Designing a minibinder against a bacterial ParE-like toxin

This site asks a binder to satisfy two kinds of chemistry at once. A run of strand residues offers backbone hydrogen bonds, which depend on alignment, while a neighboring helix mixes greasy side chains with charged and polar ones. The target is a ParE-like toxin domain from a bacterial type II toxin-antitoxin system.

Target sequence: MKKLVEKPLKNLFQEAVMDILTNPYCGQIKVGDLQGFWGYDIQYKGINYEIAYVIIENDDGSPQYVVFYMAGTRENFWNEIKRYLR

The starting minibinder has 93 residues: DDDYFILKKVPILFASIGGAQVRIYRFKVENKSGNSLEVVLKIVTKDGRADVKIKFIEGGKEEVLEFENISEEELREIMKSVLSVLFDFSLEQ

Co-folded model of the target and the binder:
């Protein structure tokens, strides 16, 4: 049986999602063409993966909900986000 | 597209009442057949302890799990289990 899911990487993604859900501001705010997005970097076996998300705030500045767009490797990642937004 | 994340929009309610913090997460995922699973996760923390209520909603059926006065480590493991259930559901045919 061959699955894409490597348990250590899956665990890292789950921990990252938990961090974001606990404190949405723990990632890095993006700039330029990606203004409005947040990113959470995950490194595994020399490869950088990234979770892209947006924080929607209440009027008082507190988080109302988080929108997760993608998780993937950095090479195709932001191009896929831009395509998804069309 | 096995590398893409399946969670899309997660509503979160944050509140603070009497020294307790309340968080309510609403997860919704669809599997490859178009069936959906909704999970409502309510967490109340105070003084390093937590009460957790989990509601699983599938096809109009509802199941509830509750945990009282658990540690932060136990809470973390429960949240990881919820995420695993959501991931596994999204991969079903």

All structures and binding effects here are computed, and none has been tested experimentally. The binder begins with its first strand paired against target Q64, V66 and F68, its second strand over target L21, and its helix along the target helix. Substitutions always refer to the binder, and each design is compared with the parent, the best design up to that point.

1. F14L and R23F alter a ring that touches target P63 and an arginine that hydrogen-bonds to target T22. The design ranks worse. It has no reliable modeled placement, so the cost cannot be assigned to either the smaller side chain or the loss of a hydrogen-bond donor.

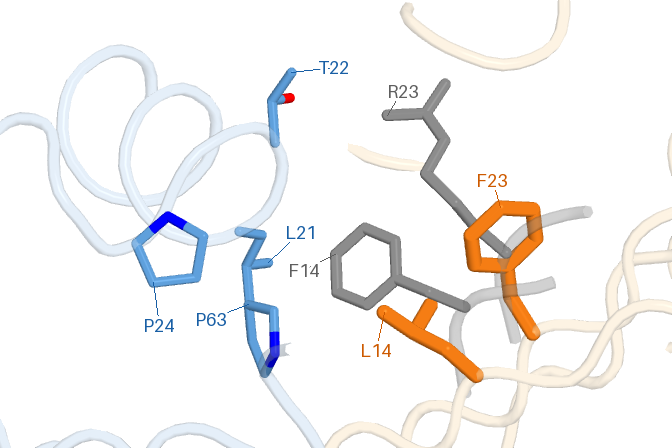
F14L and R23F near target L21, T22, P24 and P63, with old side chains gray, new ones orange and target residues blue. Here and below, any dashes link polar atoms that lie close in one sampled model; the text follows the consensus of the predictions, so the two can differ.

2. D2G changes a loop residue with no consistent partner, and M79A shortens a helix residue resting on target M18. Computed binding goes down, and the binder's position becomes uncertain. Alanine may leave M18 poorly covered, although the more flexible glycine could also contribute.

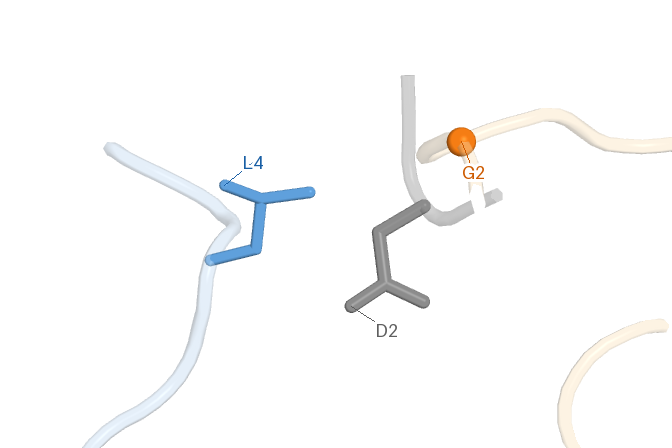
D2G near target L4, overlaid on the parent's pose.

3. F5K, K8Y and F27Y come together. In the parent, F5 lies against target V17, F68, M70 and A71, the K8 backbone pairs with target F68, and F27 touches target L21. This design ranks lower, with no dependable binding geometry. Added polarity at two nonpolar contacts is a possible cause, but no substitution is isolated.

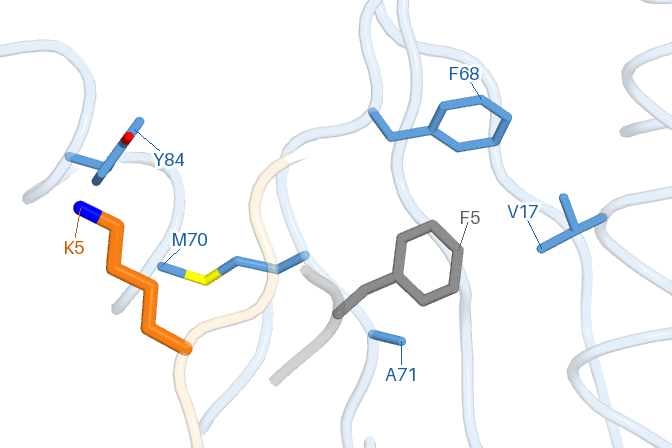
F5K overlaid on the parent's pose, with target V17, F68, M70, A71 and Y84.

4. R76Y, L83I and S84N all fall on the binder helix, where R76 touches target M18, L83 meets target Q14 and V17, and S84 grazes target K10 and Q14. The ranking is about the same, and the parent stays. Y76 and I83 keep the old partners, while N84 hydrogen-bonds to K10 and Q14. These added bonds bring no evident net benefit, perhaps because exposed polar groups are already well served by water.

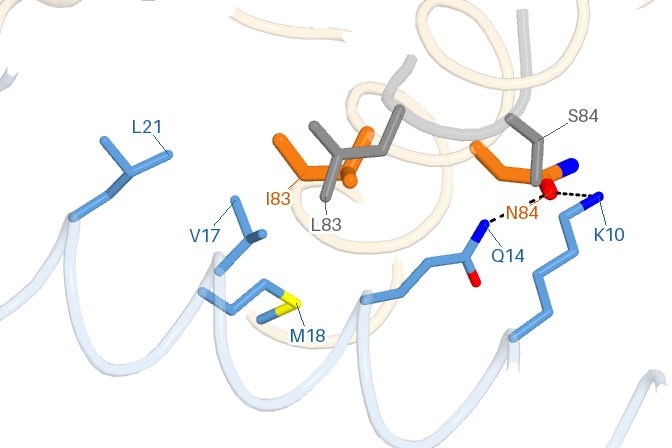
L83I and S84N beside target K10, Q14, V17, M18 and L21.

5. F5Y adds a hydroxyl to the ring lying among target V17, F68, M70 and A71, while F27H puts a smaller, more polar ring in the position facing target L21. The pair ranks worse and cannot be placed with confidence. Either polar group might be costly to bury against these surfaces.

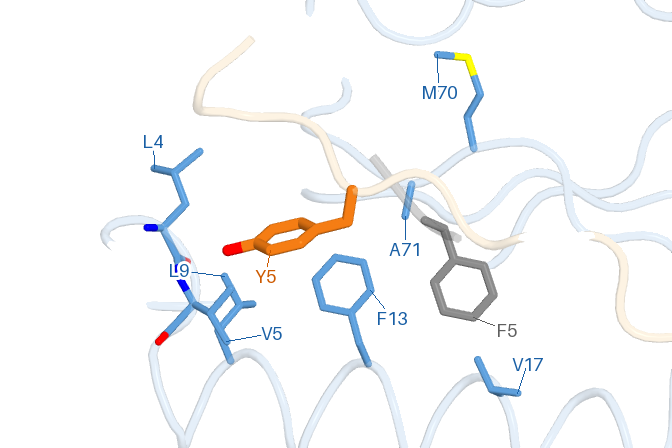
F5Y with target residues including F13, V17, M70 and A71.

6. F27W, L83Y and S84D alter the contact with target L21, the contact with target Q14 and V17, and a serine at the fringe of target K10 and Q14. Predicted binding falls. Without a trustworthy complex, crowding by the larger rings is only a guess, and any attraction between D84 and K10 cannot be assessed.

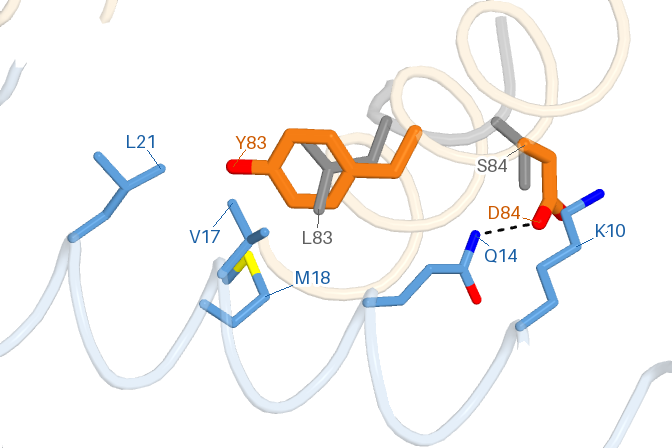
L83Y and S84D near target K10, Q14, V17, M18 and L21.

7. Y4H replaces a ring touching target M70. Y25V replaces one that covers target L21 and hydrogen-bonds to its backbone. The design ranks lower, and its placement is unresolved. Both substitutions reduce the surface available for nonpolar contact, which may explain the result.

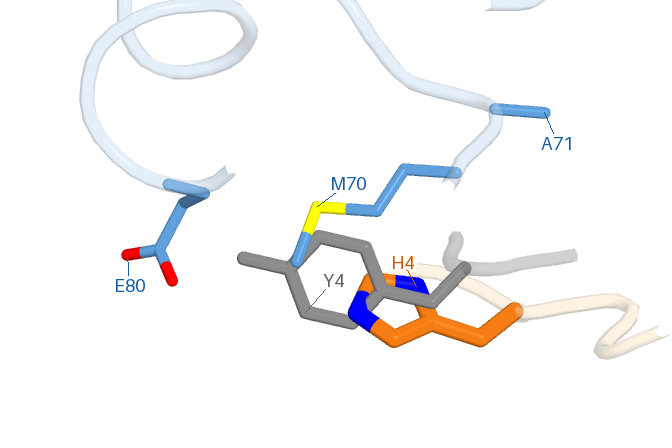
Y4H near target M70, A71 and E80, overlaid on the parent's pose.

8. Y25W, L83I and F87Q change the residues facing, respectively, target L21, the Q14 and V17 pair, and K10. Computed binding drops, with no convincing arrangement of the two chains. Since L83I is tolerated in design 4, suspicion falls more on the bulky tryptophan or the loss of the F87 ring.

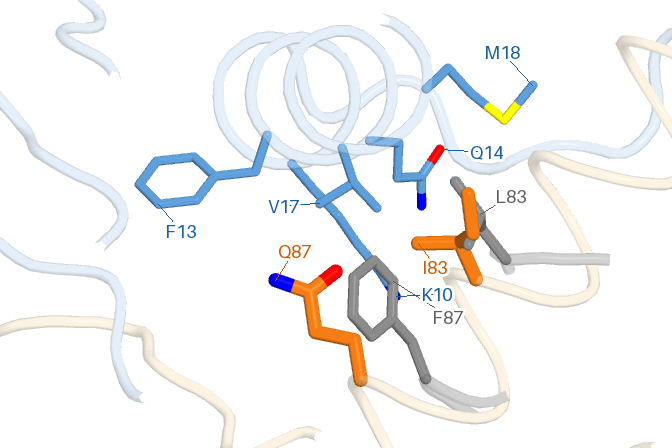
L83I and F87Q beside target K10, F13, Q14, V17 and M18.

9. D2E and D3S change loop residues without lasting target contacts, and L83P replaces the leucine against target Q14 and V17. This combination ranks worse and yields no reliable complex. Proline is the likeliest cause, since it lacks the backbone NH that a helix needs and could distort this part of the binding face.

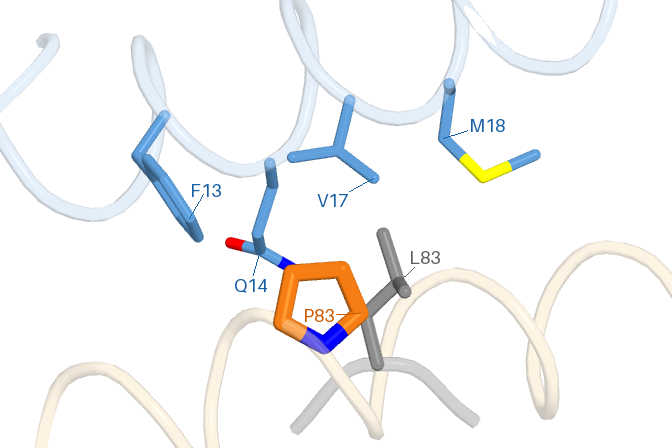
L83P near target F13, Q14, V17 and M18.

10. D3Y, Y4F and P11K affect the first strand and the loop before it. D3 has no consistent partner, Y4 touches target M70, and P11 only brushes target Q64 and Y65. The design ranks far better and becomes the parent. The binder shifts, with Y3 against target G72, F4 against target F13 and A71, and K11 along target Y65. Losing the hydroxyl may let ring 4 settle into a nonpolar recess, and replacing proline may make the strand more regular. The gain belongs to the three substitutions together.

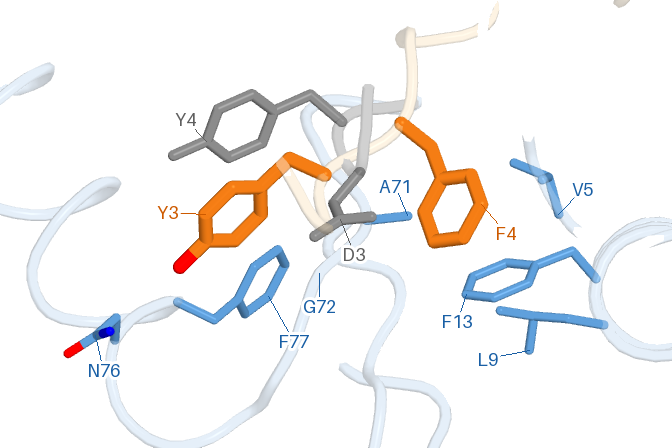
Y4F and D3Y with target residues including V5, L9, F13, A71 and G72.

11. R76M replaces an arginine that now forms a salt bridge with target E15 and touches target M18. It comes with L91M and E92Q, at positions without steady partners. Computed binding is essentially unchanged, so the parent is kept. M76 retains M18 and the other two stay unengaged, suggesting that this salt bridge is dispensable when the nonpolar contact survives.

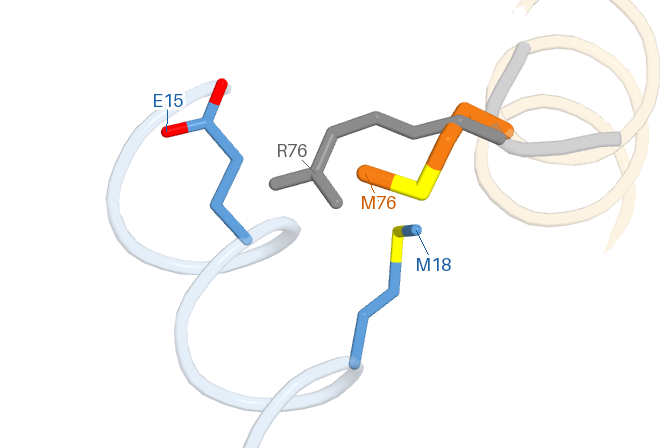
R76M beside target E15 and M18.

12. V10W enlarges a valine that touches target L21 and F68 and pairs through its backbone with target V66. F87T shrinks a ring now resting on target Q14. The design ranks far worse. The binder shifts, and W10 keeps F68 but loses L21 and the V66 pairing, while T87 meets target K10. Binder K9 and R23 also lose contacts, and new ones at Y3, F4 and K8 do not compensate. Tryptophan is probably too large for this space in the paired strand, though F87T may share the cost.

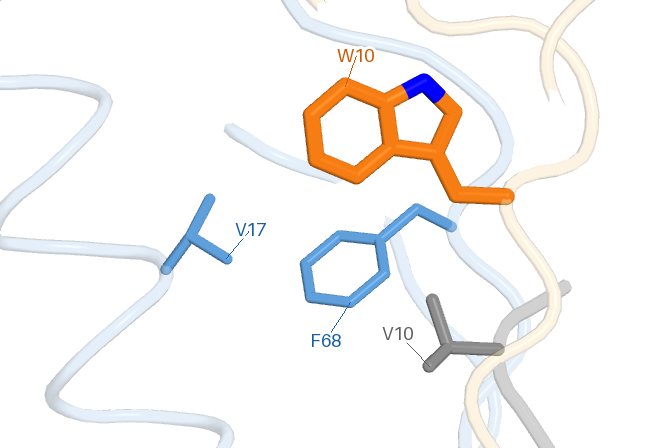
V10W with target V17 and F68, the two binders superimposed.

13. K8L replaces a lysine that now only skims target V66 and F68. Y25F removes the hydroxyl bonded to the backbone of target L21. The pair ranks better and is carried forward. L8 lies against F68 and pairs with its backbone, while F25 still covers L21. Binder D2 and I6 gain backbone bonds to target T73 and Y69, and F5 reaches target Y84, although L7 loses F68 and R23 loses target T22. Leucine plausibly suits the aromatic F68 better than lysine does, and the hydroxyl at 25 appears unnecessary here.

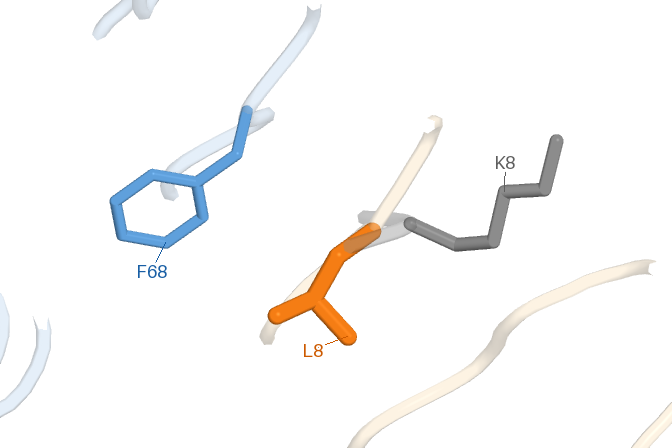
K8L beside target F68.

14. F5K returns, this time with L91Q. In this parent, F5 touches target Y69, M70 and Y84, and L91 touches target L4. The ranking barely moves, and neither substitution is kept. K5 retains only M70, and Q91 has no steady partner. The lost contacts do not explain the unchanged ranking, but the result cautions against blaming F5K alone for design 3.

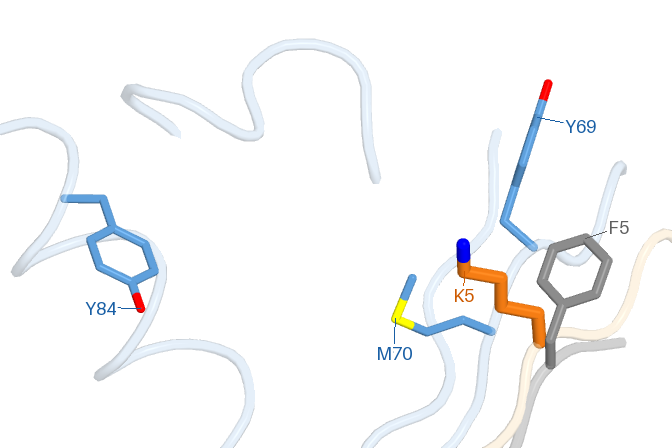
F5K near target Y69, M70 and Y84.

15. D2N removes the charge from a residue whose backbone bonds to target T73, and L7I reshapes a side chain touching target Y69. Computed binding goes up, making this the parent. N2 only grazes target K3, G72 and T73, while I7 contacts both Y69 and target Y84. Binder F4 gains contact and a backbone bond with target G72, and I6 switches its backbone partner from Y69 to target M70. Isoleucine's preference for strands may favor this pairing, though its effect cannot be separated from that of D2N.

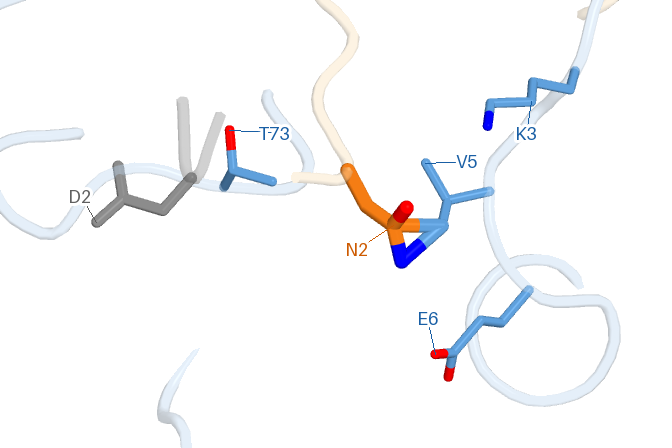
D2N near target K3, V5, E6 and T73, with the two binders superimposed.

16. I12L changes a residue whose backbone pairs with target Q64, and A15S changes one with no regular partner. The design ranks level with the parent, which stays. L12 preserves the bond and S15 remains unengaged, as might be expected when the main interaction runs through the backbone.

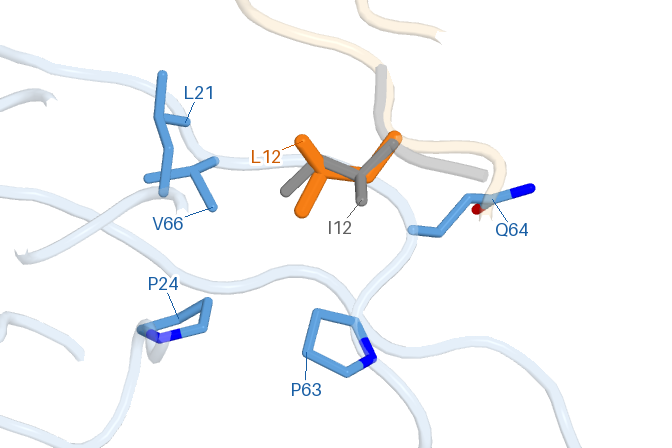
I12L with target L21, P24, P63, Q64 and V66.

17. F5K is now combined with I6Y. F5 rests on target I81 and Y84, while I6 both touches target M70 and pairs with its backbone. The design ranks lower. K5 keeps Y84, but Y6 loses the backbone bond and only brushes target F68, Y69 and M70. Binder F4 also loses target L4, M70 and its G72 bond, while N2 and Y3 pick up target T73 and E80. Given the tolerance of F5K in design 14, tyrosine disturbing the strand is the likelier cause, although the parents differ.

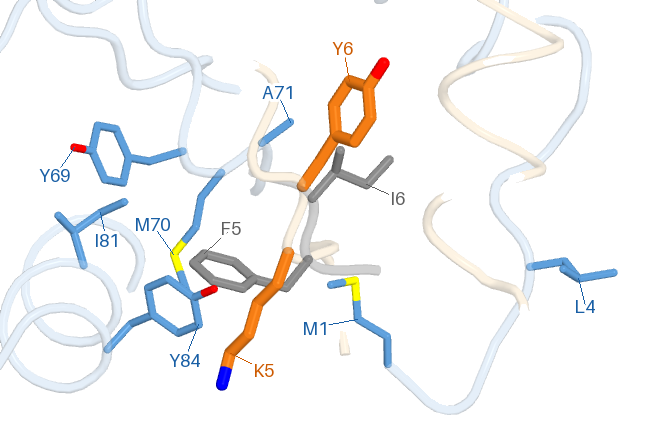
F5K and I6Y with target residues including Y69, M70, A71, I81 and Y84.

18. I12L, K53R and R76K are conservative substitutions. I12 pairs with target Q64, K53 has no stable target contact, and R76 forms a salt bridge with target E15 while touching target M18. Computed binding stays about the same, and the parent is retained. L12 keeps its bond and adds target Y65 and V66, K76 keeps both partners, and R53 remains unengaged. Binder F5 also reaches target E80. The extra contacts bring no clear predicted benefit.

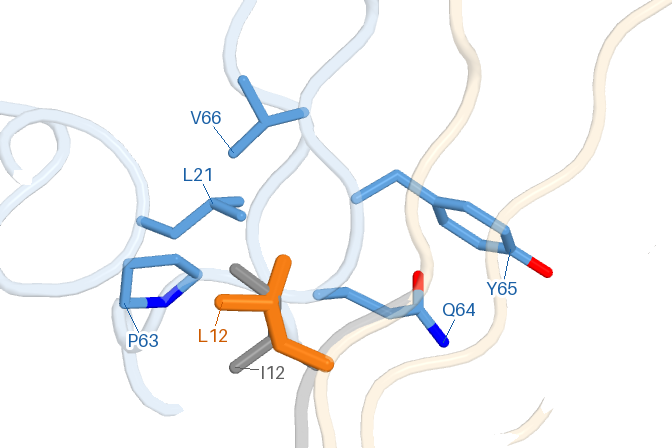
I12L beside target L21, P63, Q64, Y65 and V66.

Design 15 is the best overall. It carries D2N, D3Y, Y4F, L7I, K8L, P11K and Y25F, ranks far better than the start, and has a confidently modeled interface.

Final sequence: DNYFFIILKVKILFASIGGAQVRIFRFKVENKSGNSLEVVLKIVTKDGRADVKIKFIEGGKEEVLEFENISEEELREIMKSVLSVLFDFSLEQ

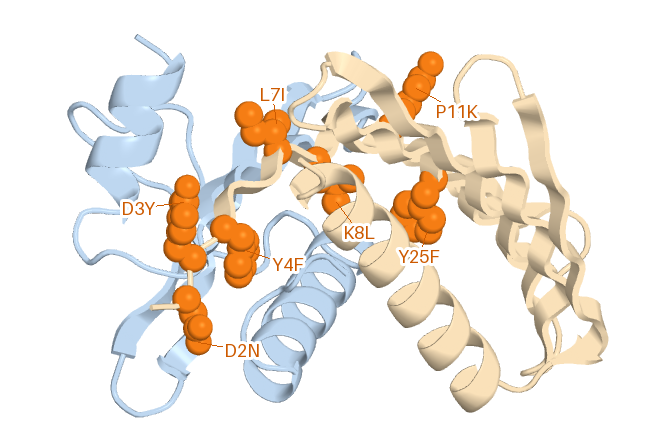
The final complex, with the target pale blue, the binder pale orange and side chains that differ from the start as orange spheres.

The predictions favor a continuous binder strand whose positions 4, 6, 8, 10 and 12 pair with the backbone of target G72, M70, F68, V66 and Q64. Along it, they favor phenylalanine at 4 near target F13 and A71, and compact nonpolar side chains at 6, 8 and 10 against target M70, F68 and L21. Isoleucine at 7 meets target Y69 and Y84, while tyrosine at 3 and lysine at 11 flank the pairing. Most of these preferences rest on combined substitutions.

Beyond that strand, the favored design covers target L21 with F25 and F27, target M18 with M79, target V17 with leucine at 83, and target L4 and M70 with F87. Binder K80 and D88 complement target E15 and K10. Positions 12 and 76 tolerate some variety, as does 5 in one parent, and extra hydrogen bonds from 84 show no net gain. The predictions argue against large rings at 6 or 10, proline in the binding helix, and combinations that shrink or add polarity to the side chains covering target L21 and M18.